# Fitting a nanobody to a bacterial PqqD family protein

How can one loop hold a surface that mixes greasy side chains, a charged carboxylate and exposed backbone? This site on a bacterial PqqD family protein, where a helix lies beside a strand, poses that problem: a binder must cover nonpolar atoms without stranding polar ones. No binding assay stands behind what follows; structures and outcomes alike are computed.

Target sequence: MPEIDNKFRPISNDNILFKPLSDGAILFEPDSEVVHTLNPSAAYIWIHCDGNHTISDIITLIKKNFSEFELQPKDAVNSIIKEFQALGLVSSE

Starting nanobody (VHH): EVQLQASGGGLVQPGGSLRLSCAASGISLDVTIRSWYRQAPGKQREVVATINTDGSTDYQDSVEGRFTISRDMAKNTVYLQMNSLKPEDTAVYFCNAGFRYIKGNEYWGQGTQVTVSS

Predicted starting complex, target first:
Amino acid sequence: MPEIDNKFRPISNDNILFKPLSDGAILFEPDSEVVHTLNPSAAYIWIHCDGNHTISDIITLIKKNFSEFELQPKDAVNSIIKEFQALGLVSSE
Amino acid sequence: EVQLQASGGGLVQPGGSLRLSCAASGISLDVTIRSWYRQAPGKQREVVATINTDGSTDYQDSVEGRFTISRDMAKNTVYLQMNSLKPEDTAVYFCNAGFRYIKGNEYWGQGTQVTVSS
């Protein structure tokens, strides 16, 4: 069960650079010089961490657009958002 | 700041047992995949055992049945129980924390020496 509130709207850190690739994306943290590699689902979730989408909104978008790649979309979205939070890449609002 | 601290290594005879511990701070077991790696002198570091966020485990063929990875969620600690030790298990053992979905950032503990010698 995810513990993230249905009204939680993840917001990506403005300082993170996003570079799309043919099968996903790269996030770059300039201050720490850390590179993160995202698969296509994680890249899609990242672009919707804009403060305007709830977790439920993002789950709906993943189900609609990534159903062949994400067999458990609710679990994947919750896990990816938790990983983004743990890495300091997204916050709430 | 994320820190991992591995301990529990030592000198044992063949057939003996050791239990390694890896306590973590700054990152939680519910978000990370934890692994034990080992590196013998002059060899590349290799994965020995992994415990996933859901508690499922994977083992290197050479240690399966002899080693058991486990975790204590309350202590944010991962263990490696090593039984039936062989000289081939002699190595520095490292614990590692990484992510299931987002790659490129992982954390390493200091190594702990395991020596199996008669």

Numbering runs sequentially along each chain and follows no antibody scheme. Mutations are always in the nanobody. Each candidate is made from the running best and compared with it, and its mutations are kept only where stated.

## The tip of CDR3

Problem. Lys103 makes a backbone-to-backbone hydrogen bond with the target's Thr37. Does the Lys103 to His variant lose affinity?

Solution. No, predicted affinity is about the same, and Lys103 stays. Histidine makes the same bond, which probably depends little on the side chain.

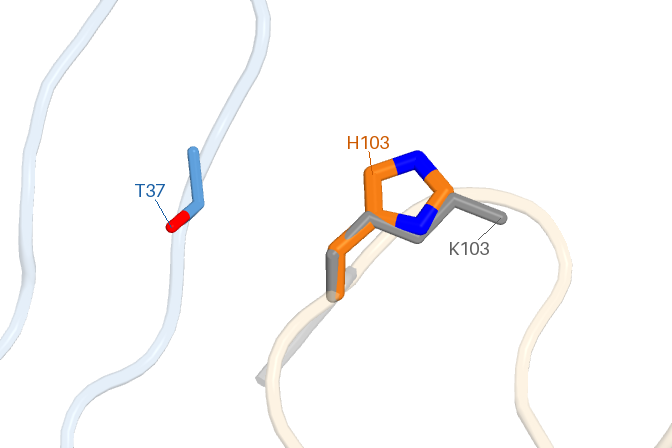
Lys103 to His beside target Thr37, with the old side chain gray, the new one orange and target residues blue. Dashes in these pictures mark polar contacts in a single prediction; some don't hold up in repeat predictions, and the text doesn't count them.

Problem. Ile102 nestles among the target's His36, Leu38, Glu83, Phe84 and Leu87, and its backbone bonds to Glu83. Classify the effect of Ile102 to Leu on binding as increased, decreased or unchanged.

Solution. Predicted binding is decreased. Leucine keeps every partner, so the contacts do not explain the loss. Isoleucine branches nearer the backbone, which may suit this hollow better.

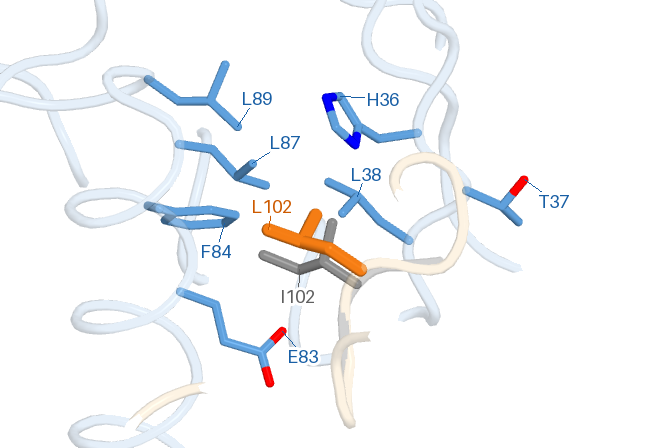
Ile102 to Leu among target His36, Leu38, Phe84 and Leu87.

## Along the target's helix

Problem. Arg100 and Tyr101 both hydrogen-bond through their backbones to the target's Glu83, and Tyr101 lies against its Ala76, Ser79, Ile80 and Glu83. Is Arg100 to Ser with Tyr101 to Phe a gain-of-affinity change?

Solution. No, predicted affinity falls sharply. The nanobody cannot be placed reliably on the target. Losing the long arginine side chain, the tyrosine hydroxyl or both could be responsible.

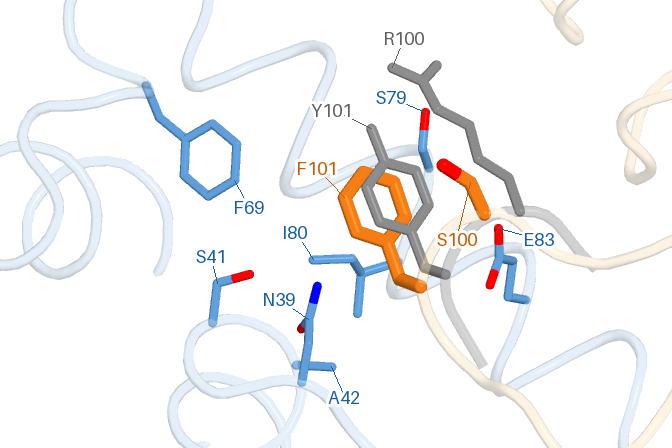
Tyr101 to Phe and Arg100 to Ser near target Ser79, Ile80 and Glu83.

Problem. Arg100 and Tyr101 hold the target's Glu83, while Lys103 holds its Thr37. Statement: combining Arg100 to Leu, Tyr101 to Gln and Lys103 to Arg would impair recognition. True?

Solution. True, predicted recognition is severely impaired, and no dependable binding geometry emerges. Glutamine lacks a broad ring to lay on the helix, a plausible cause that three simultaneous mutations leave unproven.

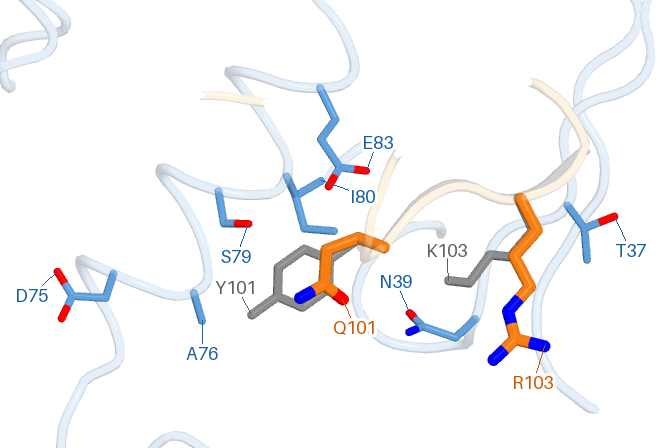
Tyr101 to Gln and Lys103 to Arg near target Thr37, Ile80 and Glu83.

Problem. Val31 in CDR1 touches the target's Glu83 and Ala86, and Tyr101 covers the helix from Ala76 to Glu83. Does Val31 to Met with Tyr101 to His weaken or strengthen the grip?

Solution. It greatly weakens the predicted grip. Met31 touches the target's Lys82 in place of valine's partners, while His101 keeps tyrosine's contacts except Ala76. The smaller, more polar ring may cover the helix less well, though the methionine could also contribute.

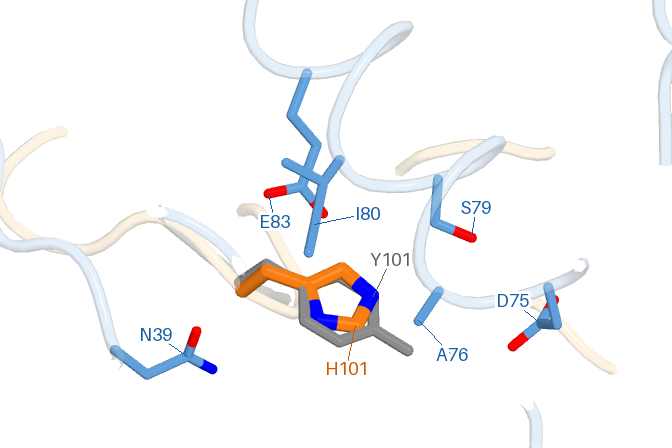
Tyr101 to His near target Ala76, Ser79, Ile80 and Glu83.

Problem. Val31 and Phe99 share the target's Glu83 and Ala86, Phe99 also reaches its Leu87, and Gly104 grazes its Val35. Does a variant with Val31 to Ile, Phe99 to Val and Gly104 to Trp lose affinity?

Solution. Yes, much predicted affinity is lost, and the complex becomes uncertain. Valine may leave the helix underfilled and tryptophan may crowd the strand, but their effects cannot be separated.

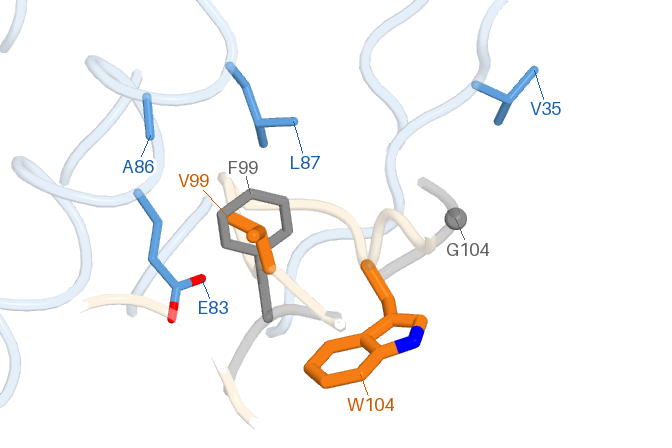
Gly104 to Trp and Phe99 to Val, laid onto the earlier design's pose, near target Val35, Ala86 and Leu87.

Problem. Phe99 rests on the target's Glu83, Ala86 and Leu87, and Tyr101 on its Ala76, Ser79, Ile80 and Glu83. Does Phe99 to Tyr with Tyr101 to Ser leave binding increased, decreased or unchanged?

Solution. Predicted binding is greatly decreased, with no trustworthy placement. Serine removes a ring while tyrosine brings a hydroxyl toward a largely nonpolar patch; either could cost packing.

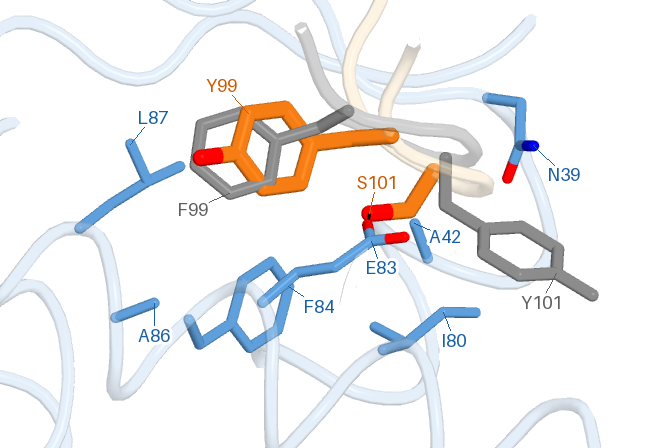
Tyr101 to Ser and Phe99 to Tyr near target Ile80, Glu83 and Leu87.

Problem. The backbones of Arg100 and Tyr101 both bond to the target's Glu83. Is Arg100 to Asp with Tyr101 to Asp a gain-of-affinity change?

Solution. No, predicted affinity drops steeply, and the nanobody has no convincing position. The ring is gone, and two new carboxylates near Glu83 may be repelled.

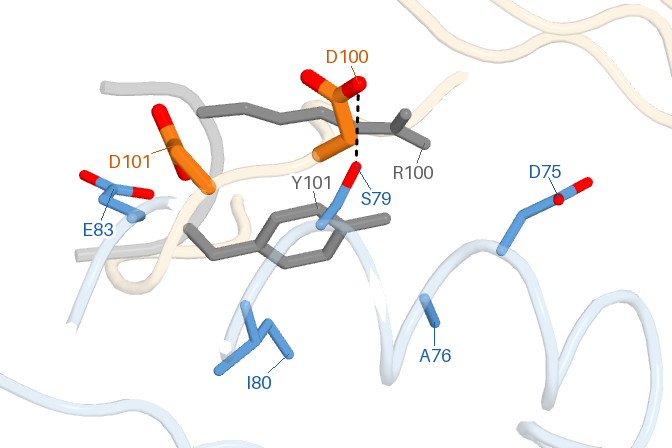
Tyr101 to Asp and Arg100 to Asp near target Asp75, Ile80 and Glu83.

Problem. Arg100 meets the target through its backbone bond to Glu83. Statement: Arg100 to Asp alone would impair recognition. True?

Solution. True, predicted recognition is impaired, though less than with both aspartates, so replacing Tyr101 adds harm of its own there. Asp100 retains the bond. Its short side chain, holding a charge close to the backbone, may suit the loop poorly.

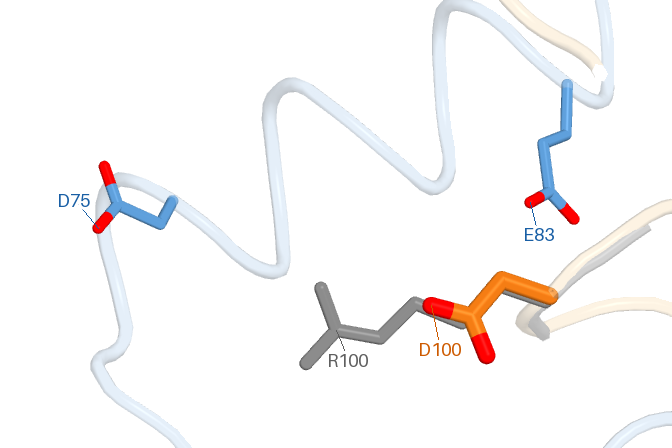
Arg100 to Asp near target Asp75 and Glu83.

Problem. Val31 touches the target's Glu83 and Ala86, Arg100 bonds to its Glu83, and Lys103 to its Thr37. Do Val31 to Lys, Arg100 to Met and Lys103 to Asn together weaken or strengthen the grip?

Solution. They weaken the predicted grip considerably. Without a reliable model of this complex, the new contacts are unknown and no single mutation can be blamed.

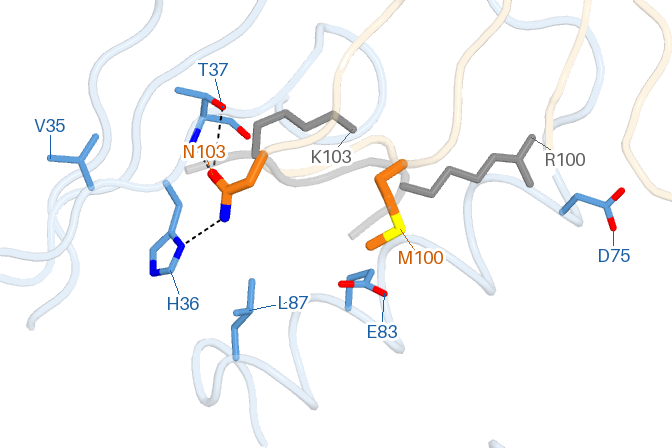
Lys103 to Asn and Arg100 to Met near target Thr37 and Glu83.

## Between helix and strand

Problem. Asp58 in CDR2 has no steady target contact, while Ile102 fills the hollow lined by the target's His36, Leu38, Glu83, Phe84 and Leu87. Does Asp58 to Glu with Ile102 to Val lose affinity?

Solution. No, it gains predicted affinity and becomes the running best. Val102 stops pressing against Glu83 but keeps its backbone bond and other partners; Glu58 stays out of contact. Valine has isoleucine's branching with less bulk, which may fit better, although Glu58 could share the credit.

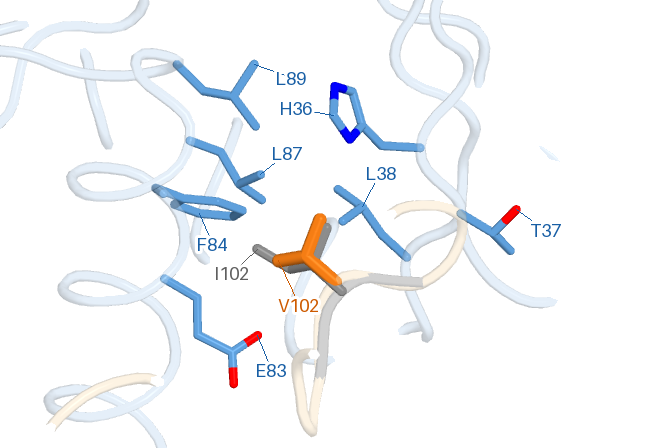
Ile102 to Val among target His36, Leu38, Phe84 and Leu87.

Problem. Gly104 only brushes the target's Val35. Classify the effect of Gly104 to Ala as increased, decreased or unchanged binding.

Solution. Predicted binding is greatly decreased. Alanine brushes Val35 too, but the nanobody's Val31 loses the target's Ala86. The loop probably needs a backbone shape or close clearance that only glycine allows.

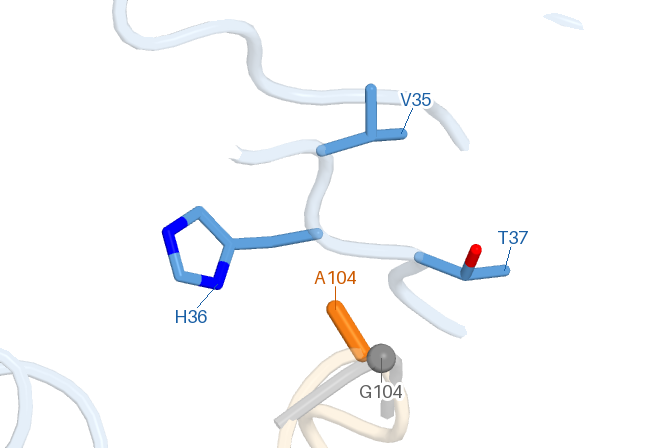
Gly104 to Ala beside target Val35, His36 and Thr37.

Problem. Arg100 still bonds through its backbone to the target's Glu83. Is Arg100 to Val a gain-of-affinity substitution?

Solution. No, it reduces predicted affinity. The bond survives, but the nanobody's Val31 again loses the target's Ala86. A short, branched side chain may shift how the loop sits.

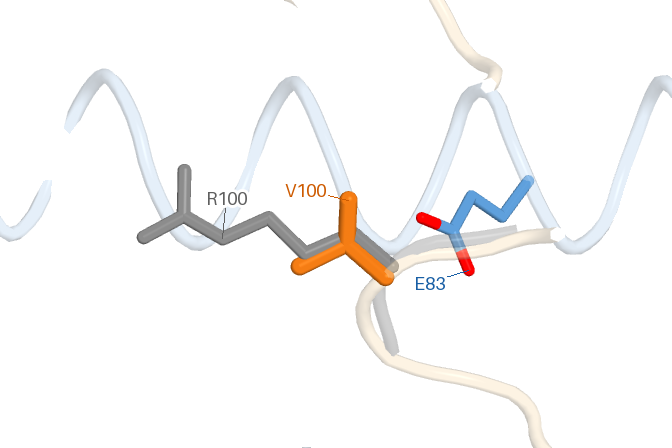
Arg100 to Val beside target Glu83.

Problem. Ile27 and Gly98 have no steady target contacts; Asn105 hydrogen-bonds to the target's His36 and touches its Leu87. Statement: combining Ile27 to Thr, Gly98 to Arg and Asn105 to Val would impair recognition. True?

Solution. Not true; predicted recognition improves, and all three mutations join the running best. Val105 gives up the hydrogen bond and only skims the target's Val34, His36 and Leu87. Thr27 and Arg98 remain out of contact, while Val31 trades the target's Ala86 for Glu83. These contacts do not explain the gain, which may come from a better-supported loop.

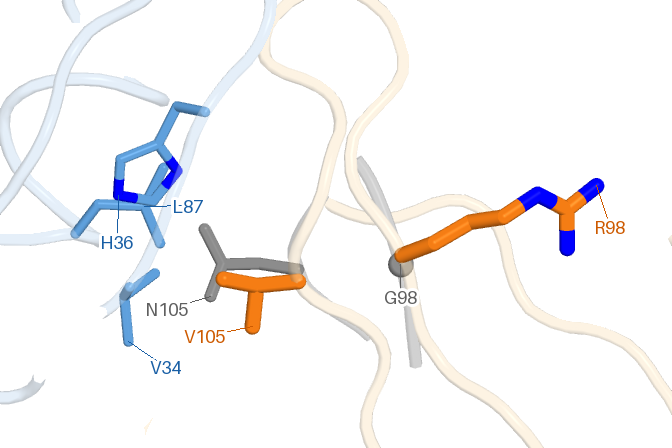
Asn105 to Val and Gly98 to Arg, with target Val34, His36 and Leu87.

Problem. In this running best, Arg100 keeps its backbone bond to the target's Glu83. Does Arg100 to Glu weaken or strengthen the grip?

Solution. Neither; the predicted grip is essentially unchanged, and Arg100 stays. The bond persists, so positive charge appears dispensable here. Side-chain length may distinguish glutamate from aspartate and valine, although those were tried in earlier designs.

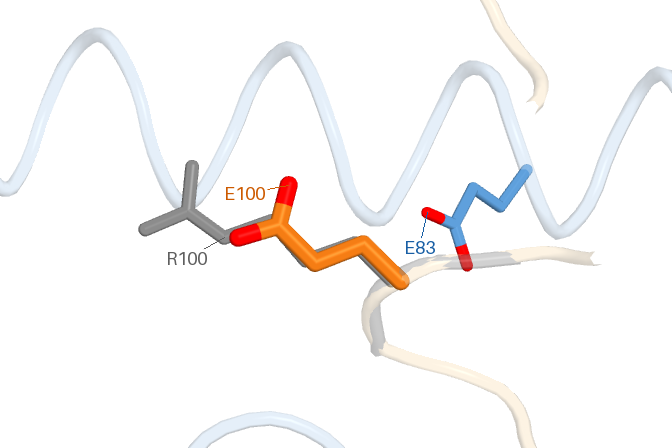
Arg100 to Glu beside target Glu83.

Problem. Arg100 bonds to the target's Glu83, and Val102 sits among its His36, Leu38, Phe84 and Leu87. Does Arg100 to Ser with Val102 to Phe lose affinity?

Solution. Yes, the predicted loss is large, and no clear binding mode remains. Phenylalanine may overfill the hollow, but Ser100 also appeared in an earlier steep loss and could contribute.

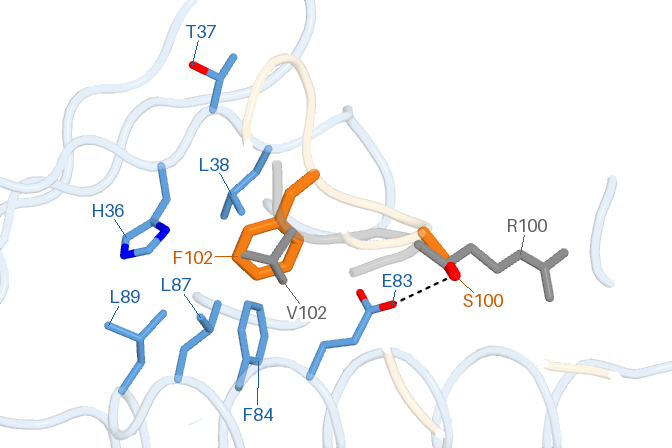
Val102 to Phe and Arg100 to Ser near target His36, Leu38, Glu83 and Phe84.

Problem. Arg100 and Lys103 bond to the target's Glu83 and Thr37 respectively, while Val105 skims its Val34, His36 and Leu87. Classify the joint effect on binding of Arg100 to Val, Lys103 to Tyr and Val105 to Ser.

Solution. Predicted binding is decreased. Both backbone bonds hold, but Ser105 grazes the target's Val34, Val35 and His36 without reaching Leu87, and the nanobody's Val31 loses Glu83. Val100 was unfavorable alone and may account for some of the loss.

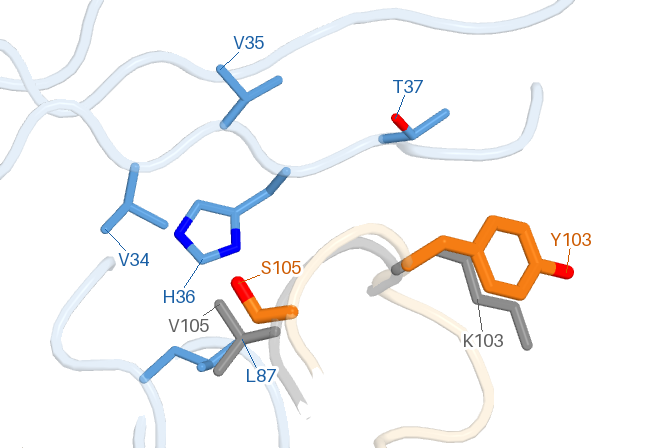
Lys103 to Tyr and Val105 to Ser near target His36, Thr37 and Leu87.

## Behind the interface in CDR1

Problem. The nanobody's Arg34 has no steady contact with the target. Is Arg34 to Met a gain-of-affinity substitution?

Solution. Yes, predicted affinity improves, making this the running best. Met34 does not engage the target either, but Val31 moves from the target's Glu83 to Ser79, and the nanobody's Tyr107 gains the target's Leu87. The effect seems indirect: an uncharged side chain may let the loops settle differently.

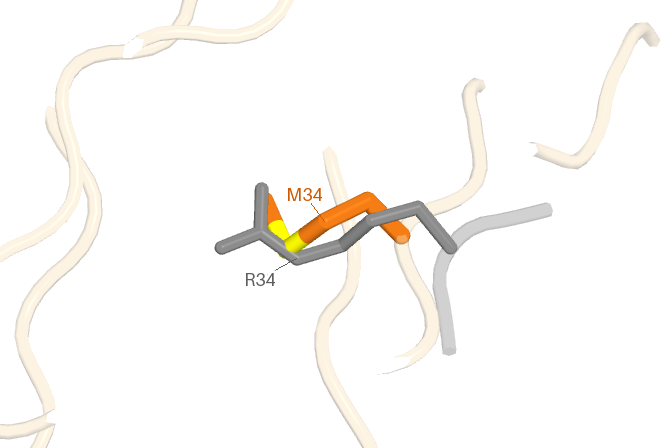
Arg34 to Met, with no target residue close enough to be drawn.

## The whole interface

The best design overall carries Ile27 to Thr, Arg34 to Met, Asp58 to Glu, Gly98 to Arg, Ile102 to Val and Asn105 to Val. It is predicted to bind far better than the start, with a confidently modelled interface.

Final sequence: EVQLQASGGGLVQPGGSLRLSCAASGTSLDVTIMSWYRQAPGKQREVVATINTDGSTEYQDSVEGRFTISRDMAKNTVYLQMNSLKPEDTAVYFCNARFRYVKGVEYWGQGTQVTVSS

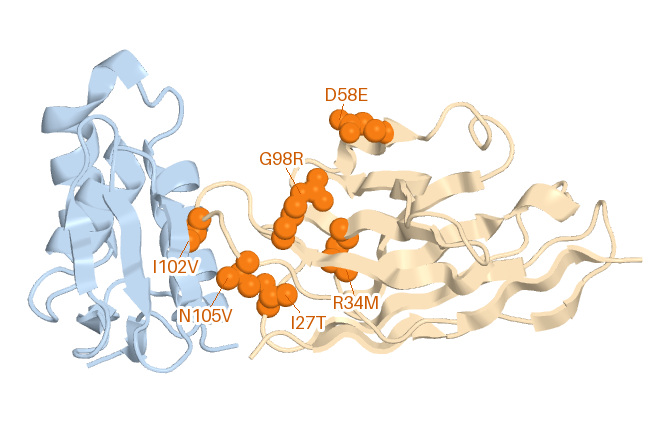
The final complex, with the target pale blue, the nanobody pale orange and side chains that differ from the start as orange spheres.

## What this target wants

The predictions favor a CDR3 whose backbone bonds to the target's Glu83 from positions 100 to 102 and to its Thr37 from position 103. They favor a compact residue branched near the backbone at 102, valine in the final design, filling the hollow of target His36, Leu38, Phe84 and Leu87. Phe99 and Tyr101 cover the helix, and every candidate replacing either fares far worse, though always with other mutations present. Position 100 appears to prefer a long side chain of either charge, and 103 accepts lysine or histidine.

At the rim of the final model, Asp30 forms a salt bridge with target Lys82, Val31 touches Ser79 and Lys82, and Val2 meets Ala86. Val105 lies against target His36 and Leu87, and Tyr107 joins it on Leu87. Behind them, methionine is favored over arginine at nanobody position 34.

The predictions argue against replacing Gly104, against leucine and possibly larger residues at 102, and against aspartate or valine at 100.